# Editing a nanobody against a Streptococcus equi protein

The target is a DUF3958 domain-containing protein from Streptococcus equi, and the sequence here may cover just one domain. Its binding site is a helical surface that mixes acidic and nonpolar side chains.

Target sequence: MYQKERLDKRLETIAQELKRNEQRFEDYAELSNLAAQLLTEAATTFRSSPDSHLFEGALEEGRYLERKTQASLEQSHEELLGEQRRLYQEEEALTRQLKLVKGKERANEY

Starting nanobody: QVQLVESGGGLVQAGGSLRLSCAASGSTFGIFYMGWYRQAPGKQRELVAAIRRSGSTNYADSVKGRFTLSRDNAKNTVYLQMNSLKPEDTAVYYCNVANGGAYWGQGTQVTVSS

Predicted structure:
């Protein structure tokens, strides 16, 4: 009884964290798009400048950081999904155990 | 890794319509935020539209009211419905999860004749 309540609370927490992690990815992607647009506009505006390569370098570094950030968020998401699968398996096992106990209780009454 | 395949480009007269598709495969995480980008010859690649997993969309001002971005989460596919096409919409259109991402494909050519 209380074990099922703890499982349900943990499953709700994991679902909330999965949603939050999705939102982090979406917000980061949106900010990365804005940053890339601004750097691209700067590179175009200053393409005749001797310093124009600095904006191209910043774009390349930004793409690298974006890839690393996406990989980190993906790893966190996979860990949460794995925990969610384990908790669902625990819930199924608990449900089966409770049915077996109730079956024994009825048999003992006879 | 996410793999993205664009399709649906072609030649159309001004005022016409096209529908672009982007099918995702591989990792399901990378498709939470998907966007269409375009690059005309001699110009920088620009964001056209982006869509969150919720279906919430964001459009460039130049395409608002003419283009509609939608997604089918069961098929991991996004669709860009392009109506009232103009010669200025002529470009290679790319699907991606972020502008400047490492995995730009070949894109799909859209050509709008006057």
């Amino acid at each position: 009884m209380y074990q099922k309540e703890r499982l349900d609370k943990r499953l709700e927490t994991i679902a909330q964290e999965l949603k939050r992690n999705e939102q982090r990815f979406e917000d980061y992607a949106e900010l990365s798009n804005l940053a890339a647009q601004l750097l691209t506009e700067a590179a175009t505006t200053f393409r005749s400048s001797p310093d124009s390569h600095l904006f191209e370098g910043a774009l390349e570094e930004g793409r690298y950081l974006e890839r690393k950030t996406q990989a980190s968020l993906e790893q966190s998401h996979e860990e949460l999904l794995g925990e969610q699968r384990r908790l669902y398996q625990e819930e199924e096992a608990l449900t089966r155990q409770l049915k077996l106990v109730k079956g024994k209780e009825r048999a003992n009454e006879y | 890794q996410v793999q993205l395949v664009e399709s649906g480009g072609g030649l159309v007269q001004a005022g016409g319509s096209l529908r672009l598709s982007c099918a995702a495969s591989g990792s399901t995480f990378g498709i939470f935020y998907m966007g269409w980008y375009r690059q005309a010859p001699g110009k920088q690649r620009e964001l056209v539209a982006a869509i969150r997993r919720s279906g919430s969309t964001n459009y460039a001002d130049s395409v608002k009211g003419r283009f509609t971005l939608s997604r089918d989460n069961a098929k991991n596919t996004v669709y860009l419905q392009m109506n009232s096409l103009k010669p200025e919409d002529t470009a290679v259109y790319y699907c991606n999860v972020a502008n400047g991402g490492a995995y730009w494909g070949q894109g799909t050519q859209v050509t709008v004749s006057s």

Residues are numbered sequentially along each chain, not by antibody convention. Initially, the binder's CDR1 loop sets Phe29, Phe32 and Tyr33 around target Phe25, while Arg52 in CDR2 forms salt bridges with target Glu26, Asp27 and Glu30.

Each mutant carries edits to the binder and is compared with the parent, the best design so far. Every structure, gain, loss and tie here is computed rather than measured.

## 1. p.Phe29Asn, p.Gly30Asn, p.Tyr33Gln

Predicted affinity is greatly diminished versus the parent. These CDR1 edits install polar amides and remove rings that lay against target Phe25. No reliable pose emerges, plausibly because that nonpolar cover is gone.

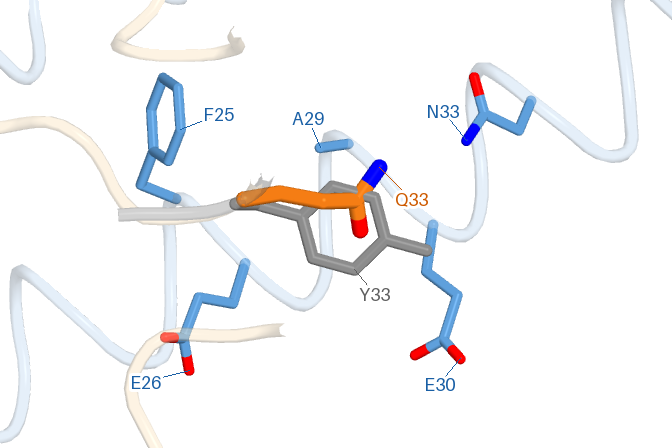
Binder p.Tyr33Gln, old side chain gray and new orange, with target Phe25, Glu26, Ala29 and Glu30 in blue. Here and below, any dashes link polar atoms that lie close in one sampled model; a bond that most other predictions lack is treated as absent in the text.

## 2. p.Phe29Asp, p.Phe32Tyr, p.Tyr33Trp

This combination seems to hurt predicted binding badly, leaving the binder's placement uncertain. Asp29 would bring a negative charge near target Phe25 and Glu74, though the enlarged side chains at 32 and 33 could also contribute.

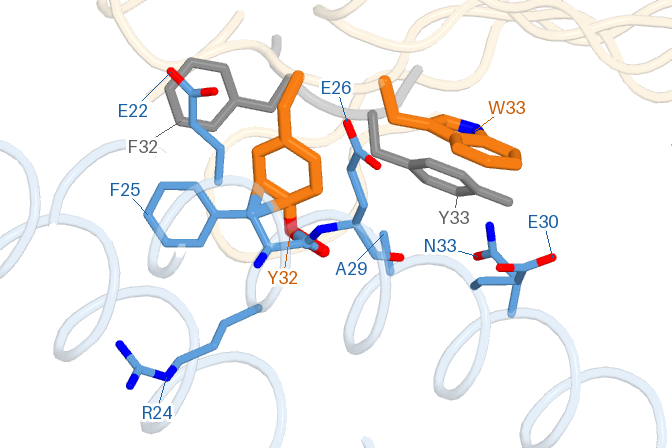
Binder p.Phe32Tyr and p.Tyr33Trp with target Glu22, Phe25, Glu26 and Glu30.

## 3. p.Phe29Tyr, p.Asn58Lys, p.Ala98Gly

These edits seem to enhance predicted affinity, and all carry forward. In a shifted pose, binder Tyr29 still rests against target Phe25 and His77, and adds a hydrogen bond to Glu74. Lys58 in CDR2 and Gly98 in CDR3 only graze the target.

Binder Asn96 gains a hydrogen bond to target Asn33, while binder Tyr33 leaves target Phe25. No single edit can take the credit.

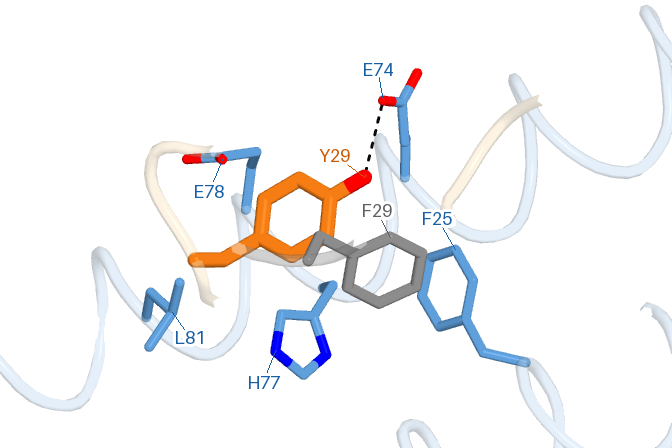
Binder p.Phe29Tyr with target Phe25, Glu74 and His77.

## 4. p.Phe32Lys, p.Arg52Asn, p.Gly100Val

This mutant shows sharply reduced binding in the prediction, with no dependable pose. It puts a charge where binder Phe32 met target Phe25 and removes the arginine serving the acidic patch. Either could be costly.

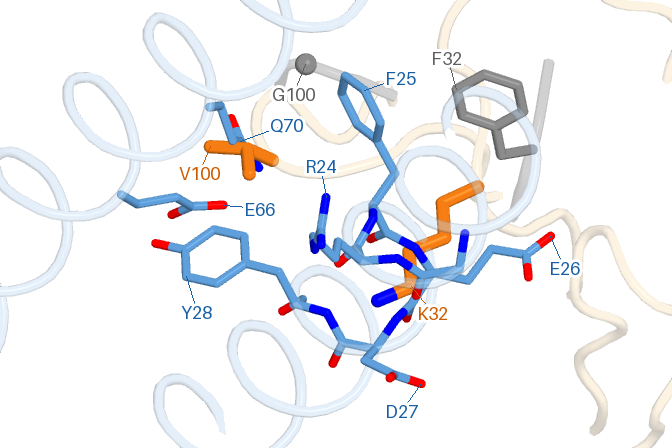
Binder p.Phe32Lys and p.Gly100Val with target Phe25, Glu26, Glu66 and Gln70.

## 5. p.Gly100Trp

Computed binding stays about level, so the parent is kept. Where glycine hardly reached the target, the CDR3 tryptophan lies against residues including Ser32, Ala36, Leu39 and Gly62, with backbone hydrogen bonds to Ser32 and Asn33. However, the pose moves and binder Tyr37 loses its hold on target Asn33, so gains and losses may cancel.

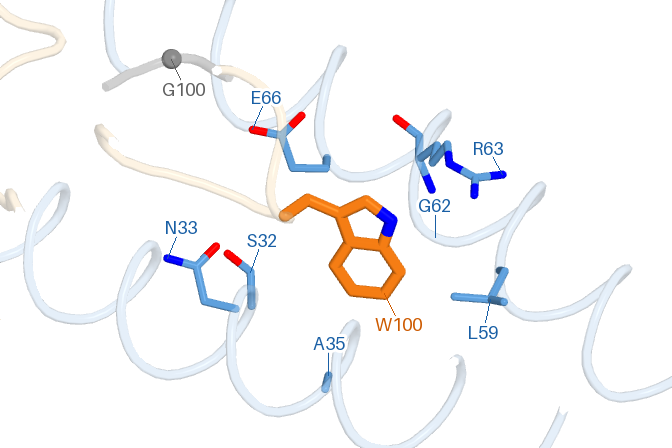
Binder p.Gly100Trp with target Ser32, Asn33, Gly62 and Glu66.

## 6. p.Thr28Ser, p.Tyr29Phe, p.Tyr33Ile

Predicted affinity falls far below the parent's, and the pose is unresolved. Binder position 29 loses the hydroxyl that could bond to target Glu74, and 33 gains a branch close to the backbone. These effects cannot be separated.

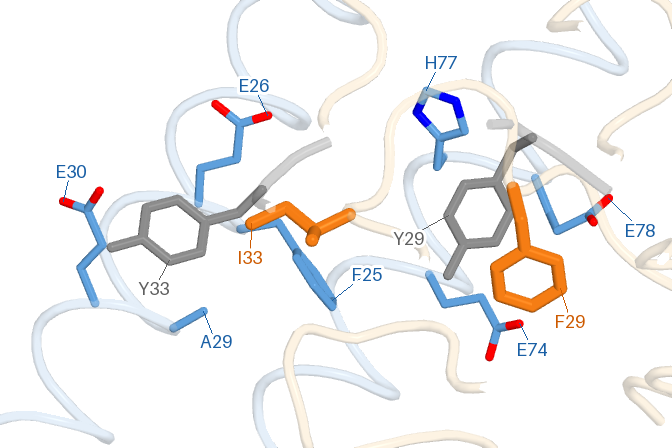
Binder p.Tyr29Phe and p.Tyr33Ile with target Phe25, Ala29, Glu74 and His77.

## 7. p.Arg52His

This edit appears to hurt modelled binding severely, and no convincing complex forms. Histidine is shorter than arginine and mostly neutral, so it probably cannot sustain the salt bridges to target Glu26, Asp27 and Glu30.

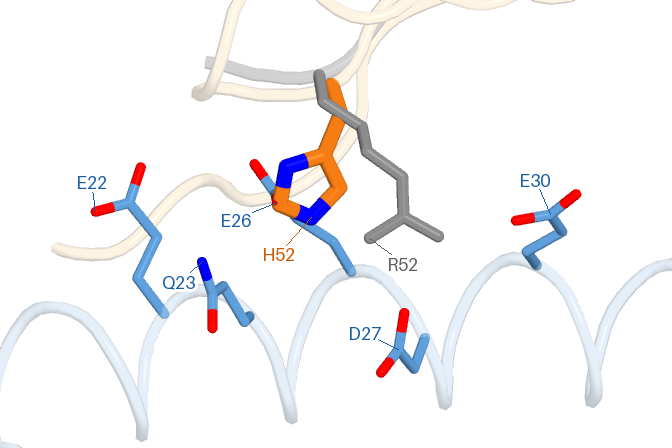
Binder p.Arg52His with target Glu26, Asp27 and Glu30.

## 8. p.Phe32Ile, p.Gly100Glu, p.Ala102Lys

Together these seem to diminish predicted affinity. Binder Ile32 keeps touching target Glu22 and Glu26 but misses Phe25 and His77, which the ring reached. Binder Glu100 gains a salt bridge to target Arg63, while Lys102 makes little contact. The new bridge apparently cannot offset the lost packing and the hydrogen bonds lost by binder Tyr29 and Asn96.

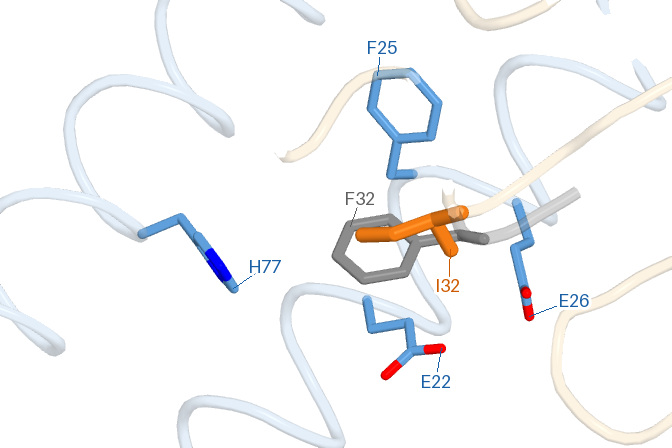
Binder p.Phe32Ile with target Glu22, Phe25, Glu26 and His77.

## 9. p.Tyr29His, p.Gly98Leu, p.Gly100Lys

Expected binding drops steeply, with no trustworthy pose to inspect. The binder's glycines sat close to target Phe25, so larger residues might crowd it, and histidine may replace the packing of Tyr29 poorly.

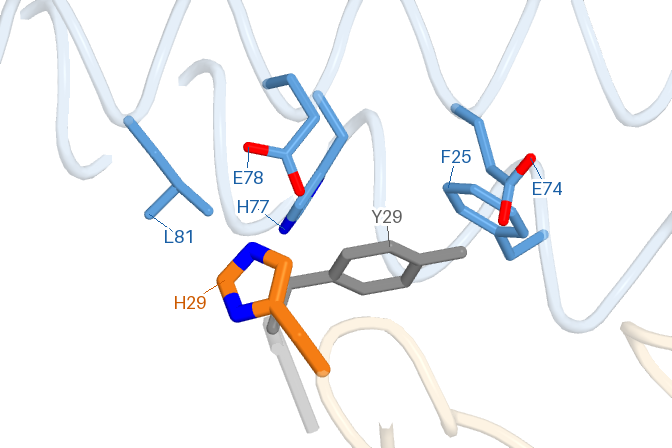
Binder p.Tyr29His with target Phe25, Glu74 and His77.

## 10. p.Tyr33Leu

Predicted affinity improves, and this mutant becomes the parent. Binder Leu33 sits against target Glu26, Ala29 and Glu30, just as tyrosine did, so the contacts do not explain the gain. Perhaps leucine fits better over the small alanine and the glutamates' carbon stems.

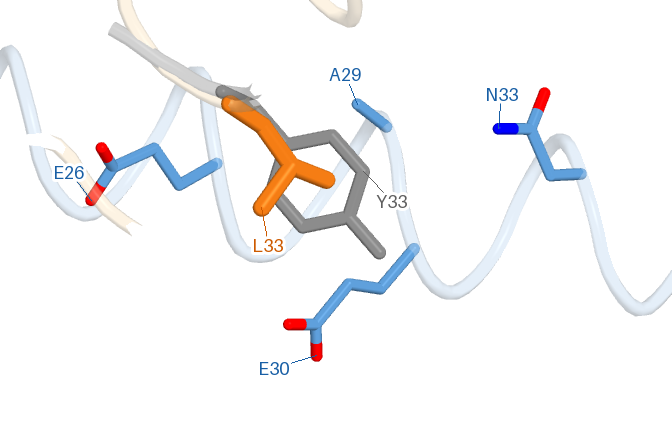
Binder p.Tyr33Leu with target Glu26, Ala29 and Glu30.

## 11. p.Arg52Asn

This swap seems to hurt computed binding greatly, and the binder finds no clear position. Short, neutral asparagine cannot form salt bridges with the target's acidic patch. As with histidine, the likely losses are charge and reach.

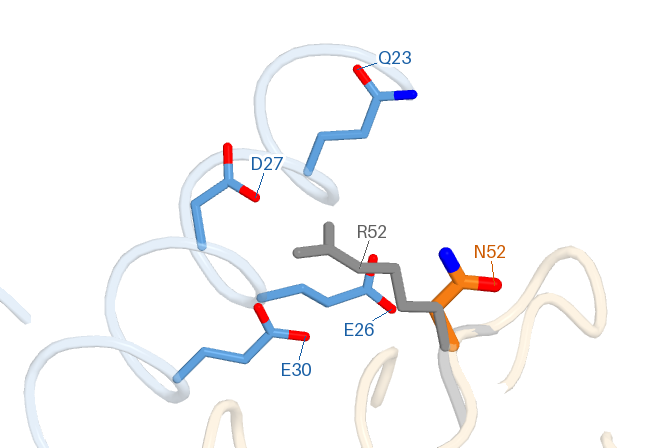
Binder p.Arg52Asn with target Glu26, Asp27 and Glu30.

## 12. p.Tyr29Phe

This reversion seems to diminish predicted affinity sharply. In the current parent, Tyr29 hydrogen-bonds to target Glu78. Phenylalanine cannot, and settles against target Phe25, Leu73, Glu74 and His77.

As the pose shifts, binder Arg53 loses its salt bridge to target Glu22, and binder Leu33 and Gln44 lose some packing. The cost may lie in this wider rearrangement.

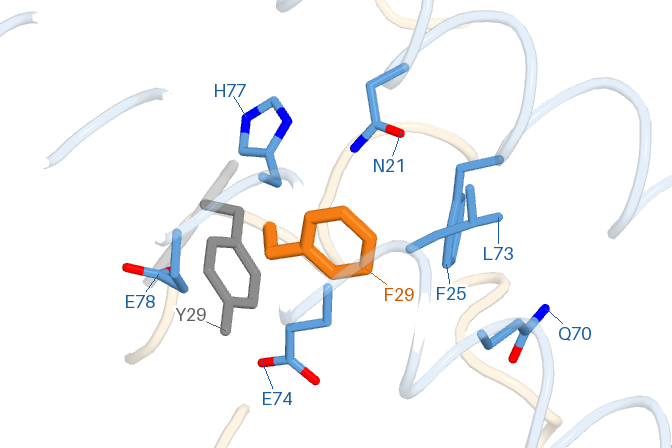
Binder p.Tyr29Phe with target Phe25, Leu73, Glu74, His77 and Glu78.

## 13. p.Ser56Gly, p.Gly100Trp, p.Ala102Gly

This mutant shows reduced predicted binding. Binder Trp100 meets target Ala36 and Arg63, but position 102 gives up a backbone hydrogen bond to target Glu66, and binder Asn96 loses its bond to target Asn33. Position 56 has no lasting contact either way. The added packing may be too little to compensate.

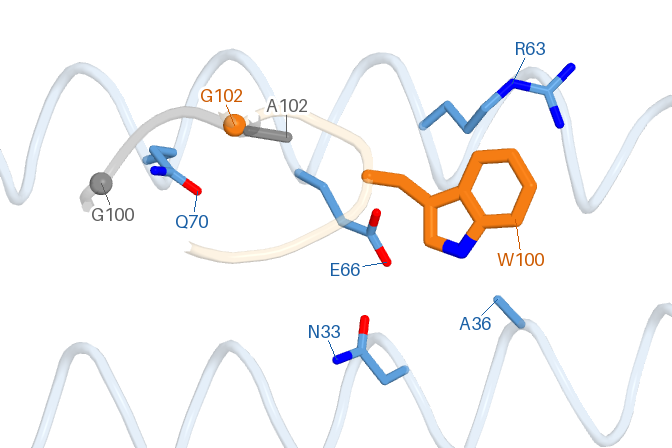
Binder p.Gly100Trp and p.Ala102Gly with target Ala36, Arg63 and Glu66.

## 14. p.Phe32Tyr, p.Leu33Tyr, p.Gly100Phe

Modelled binding drops heavily, and the complex is poorly defined. The edits undo the helpful leucine and add bulk at other binder positions near target Phe25, so crowding is one possible cause.

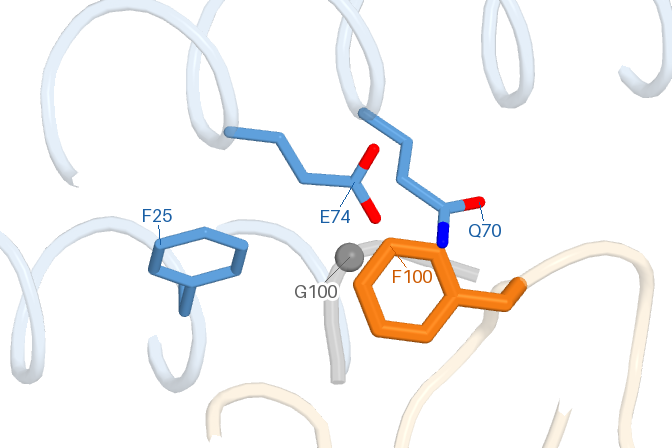
Binder p.Gly100Phe with target Phe25, Gln70 and Glu74.

## 15. p.Phe32Leu, p.Leu33Tyr, p.Arg52Asn

Predicted affinity is far weaker than the parent's, with no credible pose. Replacing binder Arg52 with asparagine is already very costly alone, so this says little about leucine at 32.

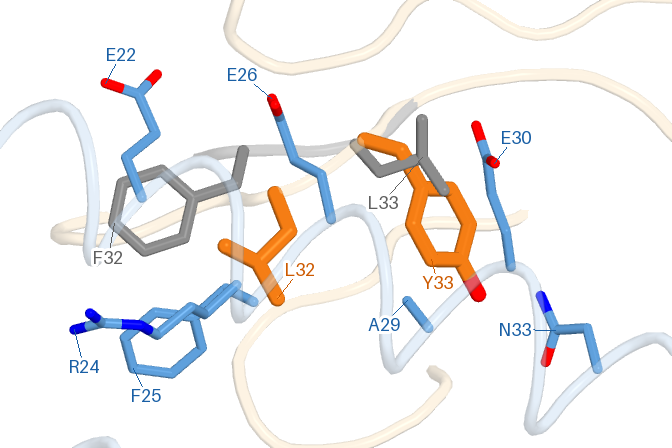
Binder p.Phe32Leu and p.Leu33Tyr with target Glu22, Phe25, Glu26 and Ala29.

## 16. p.Thr28Val

This edit seems not to matter for predicted binding, and the parent stays. Binder Thr28 only brushes target Glu78, and the similarly sized valine makes no consistent contact, suggesting that the hydroxyl contributes little.

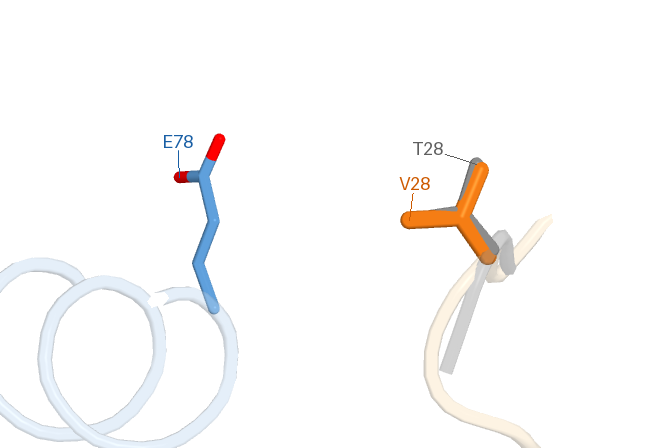
Binder p.Thr28Val with target Glu78.

## 17. p.Tyr29His, p.Phe32Lys, p.Arg53Met

These edits seem to diminish computed affinity greatly, leaving no reliable placement. Methionine cannot reproduce the salt bridge from binder Arg53 to target Glu22, and the CDR1 rings against target His77 change too. Each could contribute.

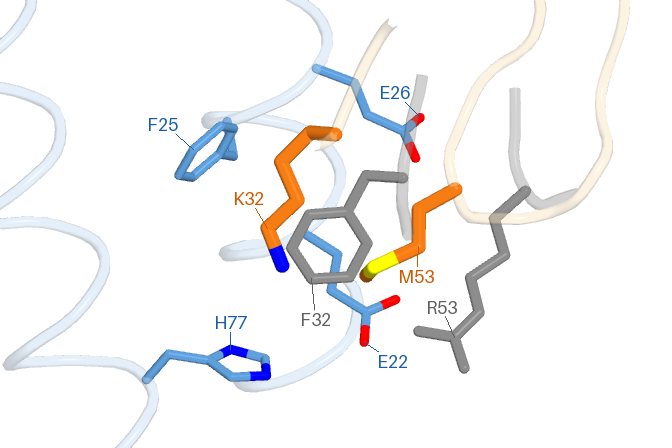
Binder p.Phe32Lys and p.Arg53Met with target Glu22, Phe25, Glu26 and His77.

## 18. p.Tyr29Val, p.Gly30Ser, p.Gly100Trp

This mutant shows improved predicted binding and becomes the parent. In a shifted pose, binder Val29 touches target Phe25, Glu74 and His77 without tyrosine's bond to Glu78, while binder Ser30 gains a hydrogen bond to target Gln70.

Binder Trp100 nestles against target Tyr28, Ser32, Ala35, Ala36, Gly62, Leu65 and Glu66, where the small residues plausibly leave room for its broad ring. It also hydrogen-bonds to target Tyr28 and has backbone bonds to Ser32 and Asn33.

Binder Gly98 and Asn99 gain contacts, while Tyr37, Gln44 and Asn96 lose hydrogen bonds. Since Trp100 also appears in a tied mutant and a weaker one, the benefit probably depends on the surrounding sequence.

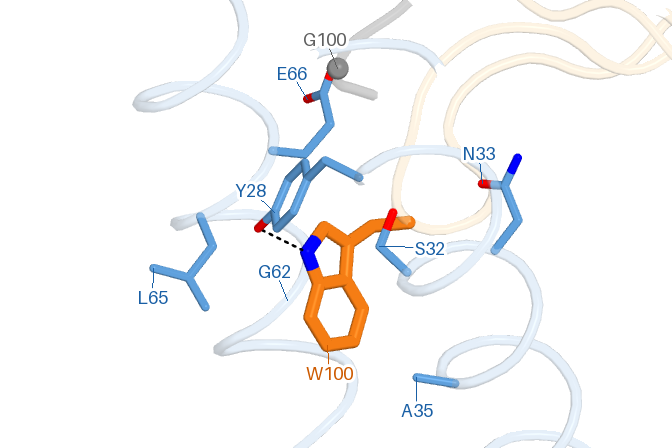
Binder p.Gly100Trp with target Tyr28, Ser32, Asn33, Gly62 and Leu65.

## 19. p.Ser30Asn, p.Leu33Ile, p.Tyr103Phe

Predicted binding drops sharply, and the pose becomes uncertain. Binder Ser30 and Tyr103 both hydrogen-bond to target Gln70 in the parent, and the edits reshape one and strip the other's hydroxyl. Isoleucine may also fit poorly at 33, but no cause is isolated.

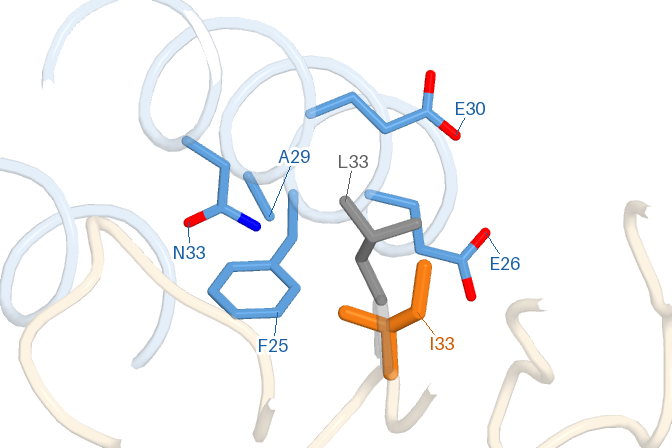
Binder p.Leu33Ile with target Glu26, Ala29 and Glu30.

## What this target wants from a binder

The best design is mutant 18, which differs from the start by p.Phe29Val, p.Gly30Ser, p.Tyr33Leu, p.Asn58Lys, p.Ala98Gly and p.Gly100Trp. Its predicted binding is far better than the starting nanobody's, with moderate confidence in the modelled interface.

Final sequence: QVQLVESGGGLVQAGGSLRLSCAASGSTVSIFLMGWYRQAPGKQRELVAAIRRSGSTKYADSVKGRFTLSRDNAKNTVYLQMNSLKPEDTAVYYCNVGNWGAYWGQGTQVTVSS

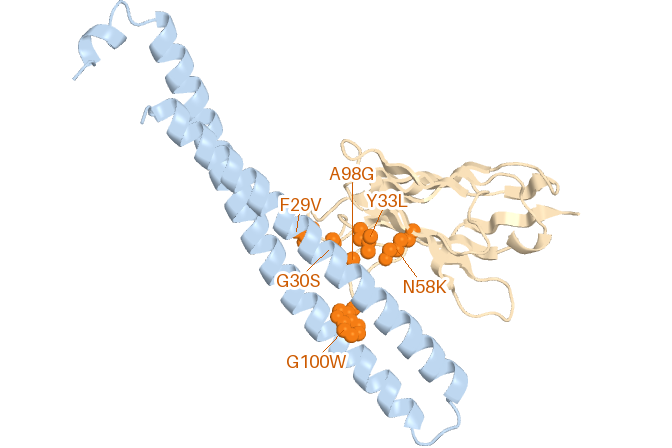
The final complex, with the target pale blue, the binder pale orange and side chains that differ from the start as orange spheres.

The predictions favor long, positive side chains facing the target's acidic stretch. Binder Arg52 has the clearest support. Arg53 and Lys58 add salt bridges to target Glu22 and Glu30 respectively, though neither is tested alone.

In CDR1, they favor Phe32 against target Phe25 and His77, and leucine over tyrosine at 33. Binder position 29 depends on context: tyrosine beats phenylalanine directly, yet valine serves alongside Ser30 and Trp100. In that combination, the tryptophan lies among small residues beside target Tyr28, and binder Ser27, Ser30 and Tyr103 offer hydrogen bonds to target Gln70.

Above all, the predictions argue against shorter, neutral residues at binder position 52. More tentatively, because these edits always come with others, they discourage replacing Phe32, putting isoleucine at 33, or putting asparagine, aspartate or histidine at 29.